The surface we are looking at is a patch of helix and loop on a sulfur relay protein of the TusE/DsrC/DsvC family, from Thermodesulfobacteriota. It mixes leucines and a valine with several lysines, an arginine and a glutamate, and includes a loop rich in glycine.

Here is that target: MTSIESTGQPALILCTEDGTEIEFDEEGYFMDETQWSEAVCRKLAAQCGLTEMQDQHWKVLYAYREFYAYNGRAPLNKHLKSATGMSVLEMERLFPGGLKNGARRLCGLPNPKTCQ

And here is the 94-residue minibinder we started from: MKEIIKIIEEDLEEYKRLLEESVEFVESFNPDFENDEEMEKAKKEIEKEFLKKFGKSFKNEEIAKVFIRIAFSLYYGDYPIDEEDYEILRLLVQ

Computed backbone of the complex, before any changes:
């Protein structure tokens, strides 16, 4: 377990098998989105009850990441619908935390509210 | 939102299909407004049309309004559901 400093420091750390420490804020968002990988995503998903990632899960997660890479902001659910061809309700059902509290964290994008 | 959907689908099986139709109804309008005032006007008009088409599919108008508000929340992804709407859903489960 690594040192944790007050205010603005990571609230959660995930240690990978190769010893890399991945830092998350107190709301569970990546502190550094470049540390995202499918392997890390699978570990996070398992922690919230999604133990097997299906093609549809990856389709949604990559829709988030591709939209962000192009636009510099996170997609709305309607943008995900356009990108994936899935209804918003289908996407909400895929993730234990739905889109807002599930896929939005798993996709590796930064916290929508950096409250510092 | 996930909890609300779970309540509807597990305890309100008859309304599972109506939830799907409510979301599809909002999606068919593809509303895209950039300011809060225009968005609220559009939501009121869409709600009015929803109640005309689906109002009799629900026990009462109050429930239908909850469903369309849930559909808006799902469509935009950041629309809050207030405690009154949650209370209405809880009463249906009894």
């Amino acid at each position: 377990m690594t040192s944790i400093e007050s205010t603005g420091q990571p609230a959660l750390i995930l240690c990978t098998e190769d010893g890399t420490e991945i830092e998350f804020d107190e709301e569970g968002y990546f502190m550094d989105e470049t540390q995202w990988s499918e392997a890390v995503c699978r570990k996070l998903a398992a922690q919230c009850g999604l133990t097997e990632m299906q093609d549809q899960h990856w389709k949604v997660l990559y829709a988030y990441r591709e939209f962000y890479a192009y636009n510099g902001r996170a997609p709305l659910n309607k943008h995900l619908k356009s990108a994936t061809g899935m209804s918003v309700l289908e996407m909400e059902r895929l993730f234990p935390g739905g889109l807002k509290n599930g896929a939005r964290r798993l996709c590796g994008l930064p916290n929508p509210k950096t409250c510092q | 939102m996930k909890e609300i959907i779970k309540i509807i689908e597990e305890d309100l099986e008859e309304y599972k299909r109506l939830l799907e139709e409510s979301v599809e109804f909002v999606e068919s309008f593809n509303p895209d407004f950039e300011n809060d005032e225009e968005m609220e006007k559009a939501k009121k008009e869409i709600e009015k049309e929803f109640l005309k088409k689906f109002g009799k599919s629900f026990k009462n108008e109050e429930i239908a309004k909850v469903f369309i508000r849930i559909a808006f929340s799902l469509y935009y992804g950041d629309y809050p559901i207030d405690e009154e709407d949650y209370e209405i859903l809880r009463l249906l489960v009894q």

Every structure and binding effect I describe was computed, and none was measured. Each round made one substitution in the baseline, the best design up to that point.

The first round was E20R, in the binder's second helix. The starting design could not be placed reliably on the target, so E20 had no known partners. The substitution made for a binder predicted to be about the same. R20 only grazed target L89, apparently too little to matter, and we kept the starting design.

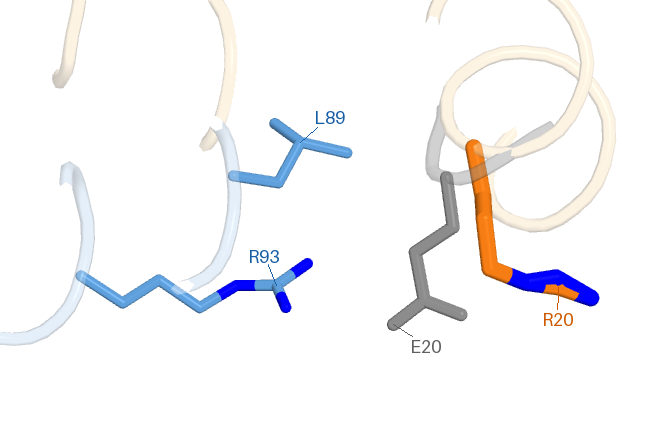
E20R is shown with target L89 and R93, the old side chain in gray, the new in orange and the target's residues in blue. In every panel, a dashed line is a polar contact in that particular model; the text goes by what most predictions agree on, which may be fewer bonds.

Next came Y75A, in helix 4, again with no contacts to assign to the old residue. This variant was expected to be less able to bind. Its placement also stayed uncertain, so contacts cannot tell us why losing the ring hurt.

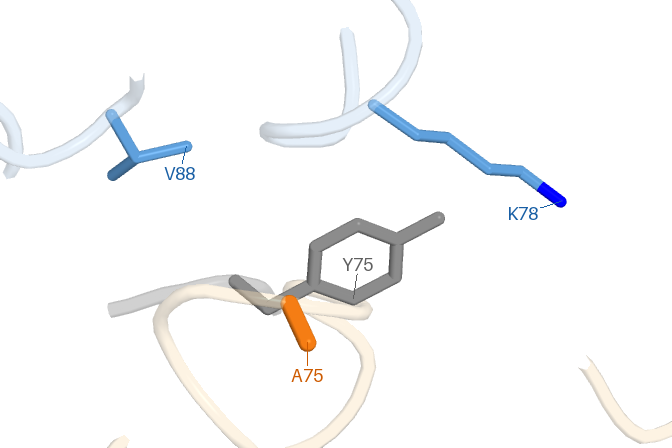
Y75A is shown with target K78 and V88.

N30D changed a loop asparagine whose partners were equally unknown. Predicted affinity turned out higher, and this became the baseline. The binder now had a definite position, although D30 made no lasting contact with the target. Extra negative charge may have suited this lysine-rich surface.

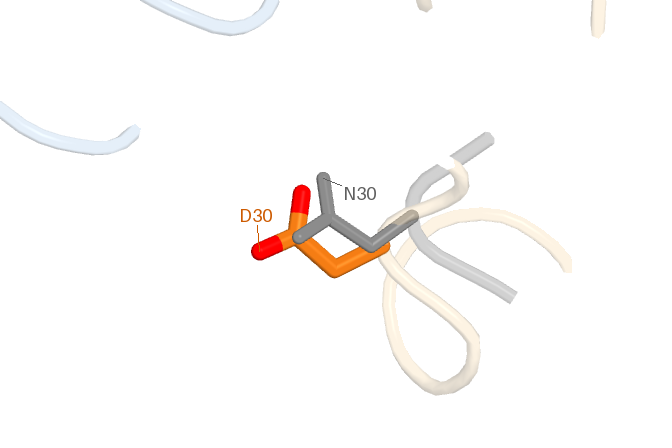
N30D is shown with no target residue close enough to draw.

Round four, E27D, shortened a helix 2 glutamate that lay against target K81 and S87 and hydrogen-bonded to the backbone of V88. Computed binding moved neither way to speak of, and the baseline stood. D27 gave up S87 and V88 but formed a salt bridge with K81, while binder L74 gained contact with target V88 and L89. The gains may have offset the losses.

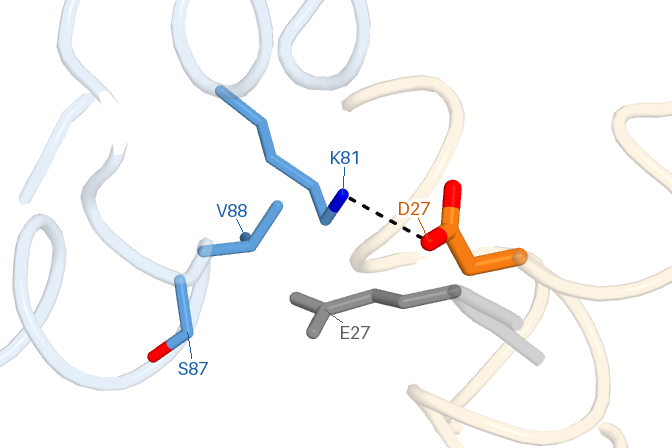
E27D is shown with target K81, S87 and V88.

V23A trimmed a helix 2 valine that rested on target L89. For this binder, the change hindered modelled binding. The complex lost its reliable arrangement, perhaps because alanine was too small to cover the hydrophobic leucine.

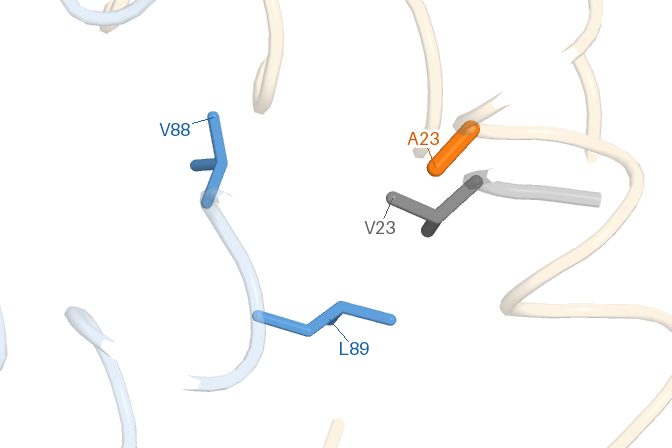
V23A is shown with target V88 and L89.

E20N replaced a glutamate that, in this baseline, formed a salt bridge with target R93. The new sequence was predicted to bind more loosely. N20 merely brushed L89 and R93, and elsewhere binder E27 lost its bond to target V88, while binder M1 and L74 left target E92. Any of these losses might have contributed.

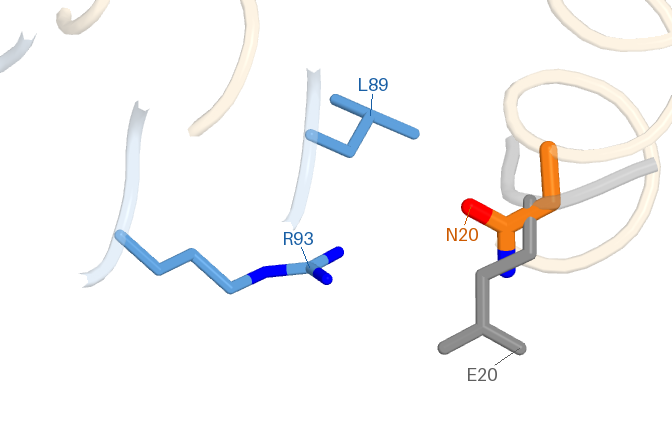
E20N is shown with target L89 and R93.

Y79W enlarged a loop tyrosine that hydrogen-bonded to target N77 and E92 and leaned on K100. The prediction was an essentially unchanged binder, so tyrosine stayed. W79 held no steady contact, but binder Y76 gained a backbone-to-backbone hydrogen bond with target N77, possibly in compensation.

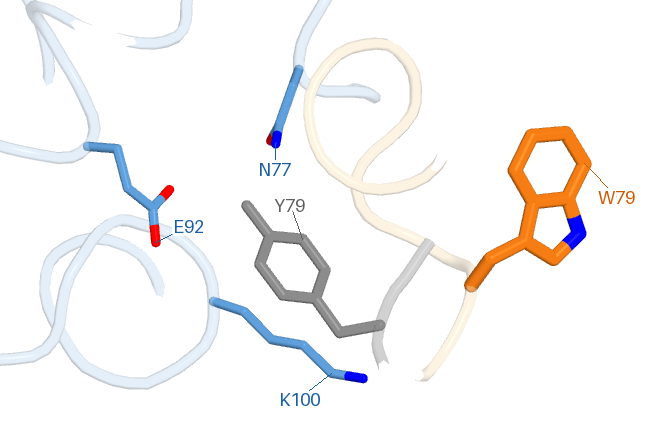
Y79W is shown with target N77, E92 and K100.

Round eight, E20G, removed the side chain paired with target R93 altogether. The variant was expected to be about as able to bind, and was not kept. G20 scarcely reached target L89, while binder D30 gained a salt bridge with target K78 and binder L74 met L89. Since glycine also lost the R93 bridge, that loss alone seems not to explain asparagine's result.

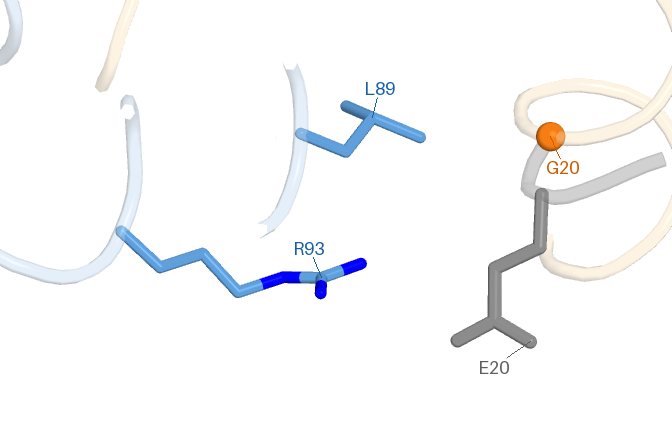
E20G is shown with target L89 and R93.

D32Y replaced a loop aspartate that formed a salt bridge with target K78. Computed affinity came out lower. The tyrosine found no stable partner, so the binder probably surrendered a charge pair and got nothing back.

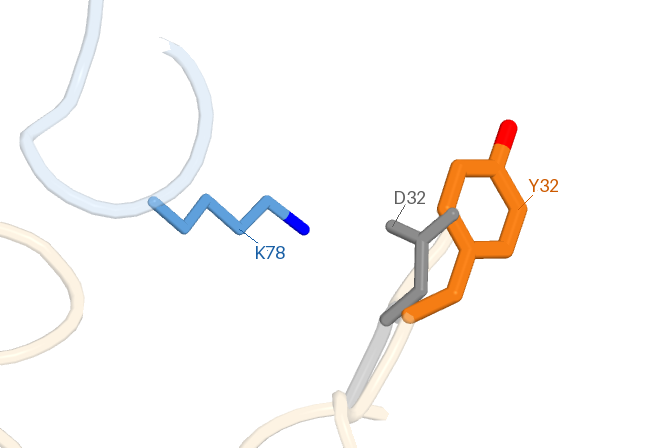
D32Y is shown with target K78.

L74I altered a helix 4 leucine that touched target E92 and hydrogen-bonded through its backbone to N77. The predicted direction for binding was downward, and the binder could no longer be placed with confidence. Isoleucine branches closer to the backbone, which may have disturbed the helix or its fit.

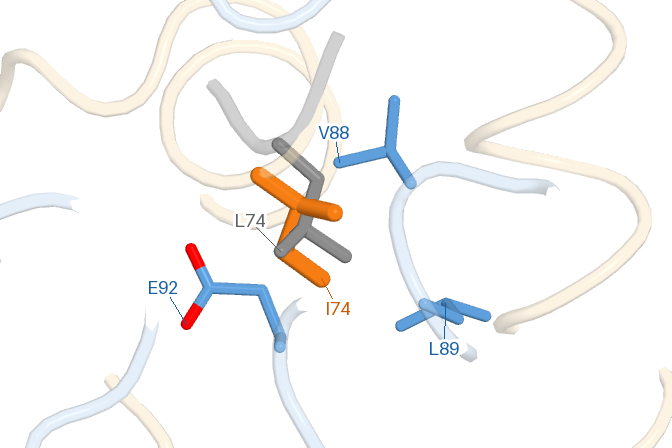
L74I is shown with target V88, L89 and E92.

Round eleven took us to helix 1 with K2Y, where the lysine hydrogen-bonded to the backbones of target E92 and F95. The substitution helped modelled binding and joined N30D in the baseline. Y2 lay across target P96, G97 and G98, and its backbone bonded to E92. Proline and glycines offer an exposed, fairly flat surface, which plausibly suited the ring.

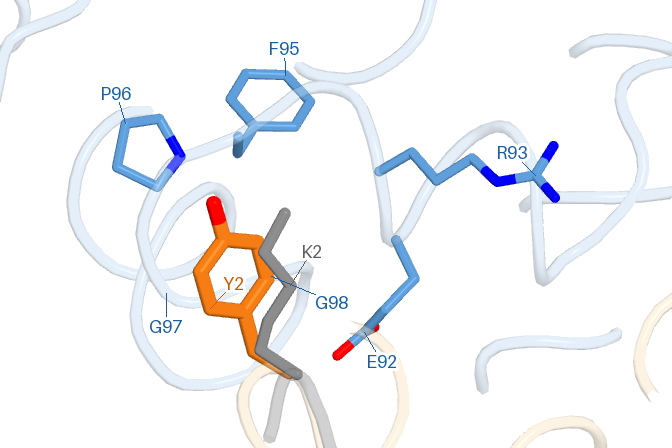
K2Y is shown with target E92, R93 and F95 through G98.

Y2M then exchanged that ring on the target's proline and glycines for a flexible chain. This sequence was computed to bind less tightly. M2 touched target E92, R93, G97 and G98 but missed P96, and binder V23 and E27 lost contact with target L89 and S87, respectively. Hydrophobic character alone was apparently not enough.

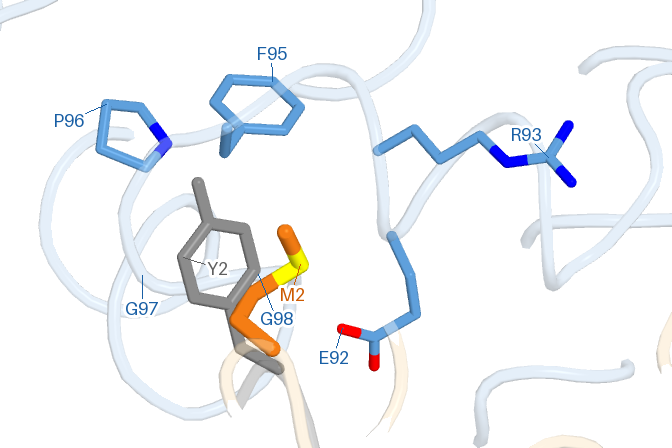
Y2M is shown with target E92, R93 and F95 through G98.

E27N revisited the glutamate that contacted target K81, S87 and the V88 backbone. It made for a far worse predicted binder. N27 had only a hydrogen bond to K81, and the links from binder Y2 to target E92 and binder D32 to target K78 disappeared. Shorter and uncharged, asparagine probably could neither reach V88 nor pair strongly with the lysine.

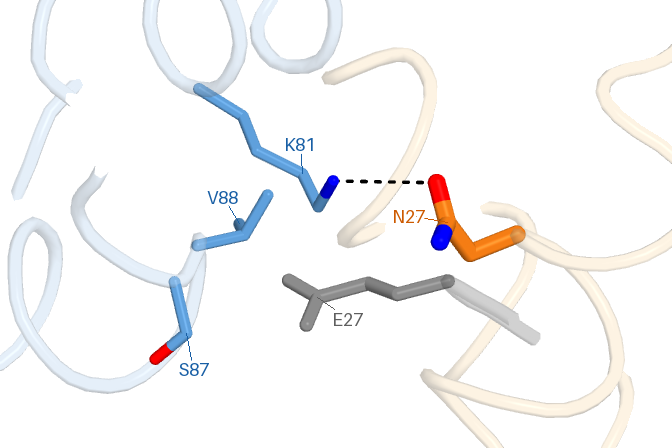
E27N is shown with target K81, S87 and V88.

E9D shortened a helix 1 glutamate that was salt-bridged to target R93. The variant was expected to bind about equally well, and E9 stayed. Aspartate preserved the bridge, suggesting that either length would serve here.

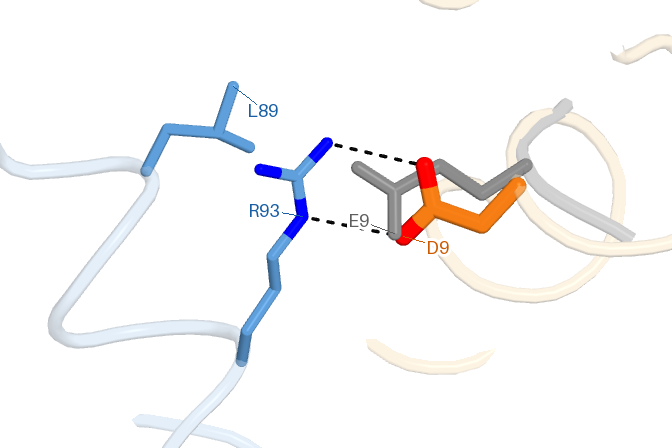
E9D is shown with target L89 and R93.

Round fifteen, D78V, changed a binder loop aspartate with no persistent target contact. Predicted affinity turned out far higher, giving us a new baseline. Binder V78 settled against target L76, binder Y76 made a backbone-to-backbone bond with target N77, and binder D30 took over from D32 in pairing with target K78. A hydrophobic partner for the leucine likely helped seat this whole stretch.

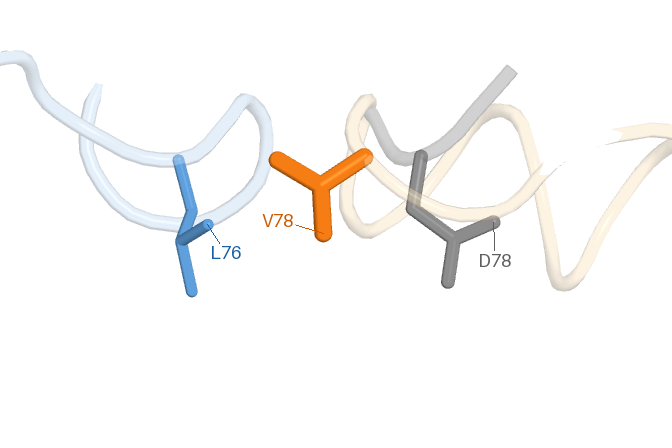
D78V is shown with target L76.

Y2E put an acid in place of the ring covering target P96, G97 and G98. Computed binding went sharply downward. E2 contacted only G97, which included a hydrogen bond to its backbone. Lost coverage of the loop is a likely cause, and repulsion from target E92 may have added to it.

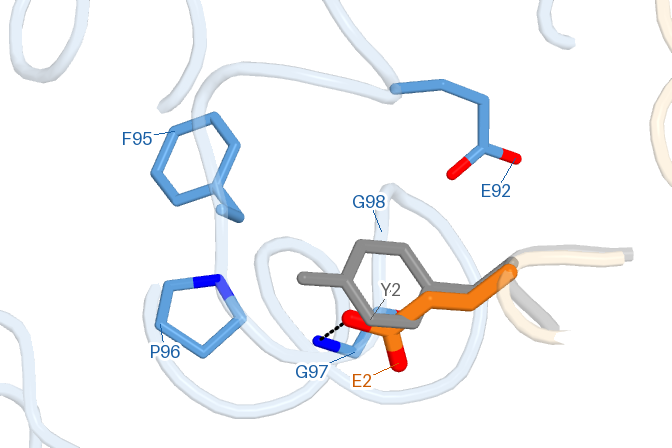
Y2E is shown with target E92 and F95 through G98.

E27D then came up again, with the glutamate still touching target K81 and S87 and bonded to the V88 backbone. For this baseline, it greatly hindered predicted binding. As before, D27 traded S87 and V88 for a salt bridge with K81, but now nothing was gained elsewhere, and binder Y2 lost its backbone bond to target E92. The interface may have come to depend on glutamate's reach, so a substitution tolerated earlier was now costly.

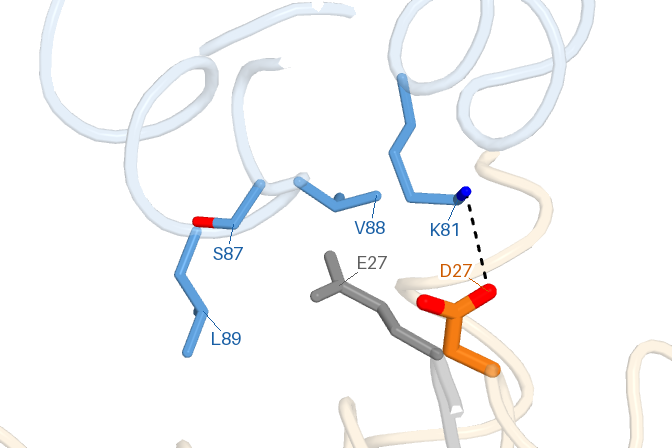
E27D is shown with target K81, S87, V88 and L89.

The best design overall therefore carried K2Y, N30D and D78V: MYEIIKIIEEDLEEYKRLLEESVEFVESFDPDFENDEEMEKAKKEIEKEFLKKFGKSFKNEEIAKVFIRIAFSLYYGVYPIDEEDYEILRLLVQ

It was predicted to bind far better than the starting design, through a confidently modelled interface.

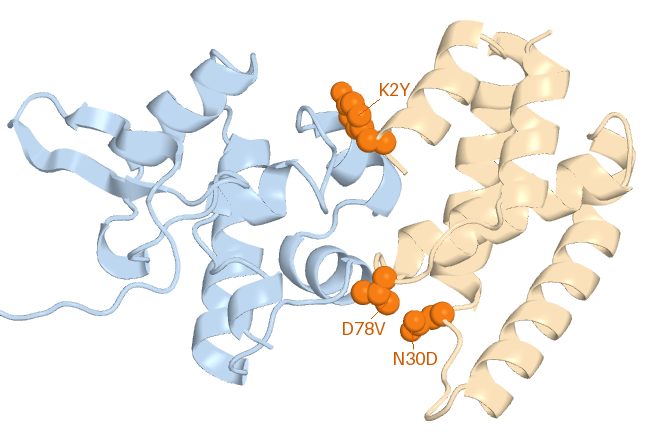
The whole final complex is shown with the target in pale blue, the binder in pale orange and the side chains changed from the start as orange spheres.

So what did this target want from a binder? The predictions favored an aromatic ring at binder position 2, over target P96 to G98, and a hydrophobic side chain such as valine at binder position 78, against target L76. They favored keeping binder V23, L74 and Y75, which together with I5 and L19 covered target V88 and L89, while the backbone of binder residues 74 to 76 hydrogen-bonded to target N77 and K78.

Around that hydrophobic center, they favored acids: a full-length glutamate at binder position 27 to reach the target's V88 backbone, aspartates at binder positions 30 and 32 near target K78, and either acid at binder position 9 for target R93. Binder E20 also paired with R93, but looked less essential. The changes to avoid in the binder, by these predictions, were methionine or glutamate at 2, asparagine at 20, alanine at 23 or 75, tyrosine at 32, isoleucine at 74, and a shorter side chain at 27.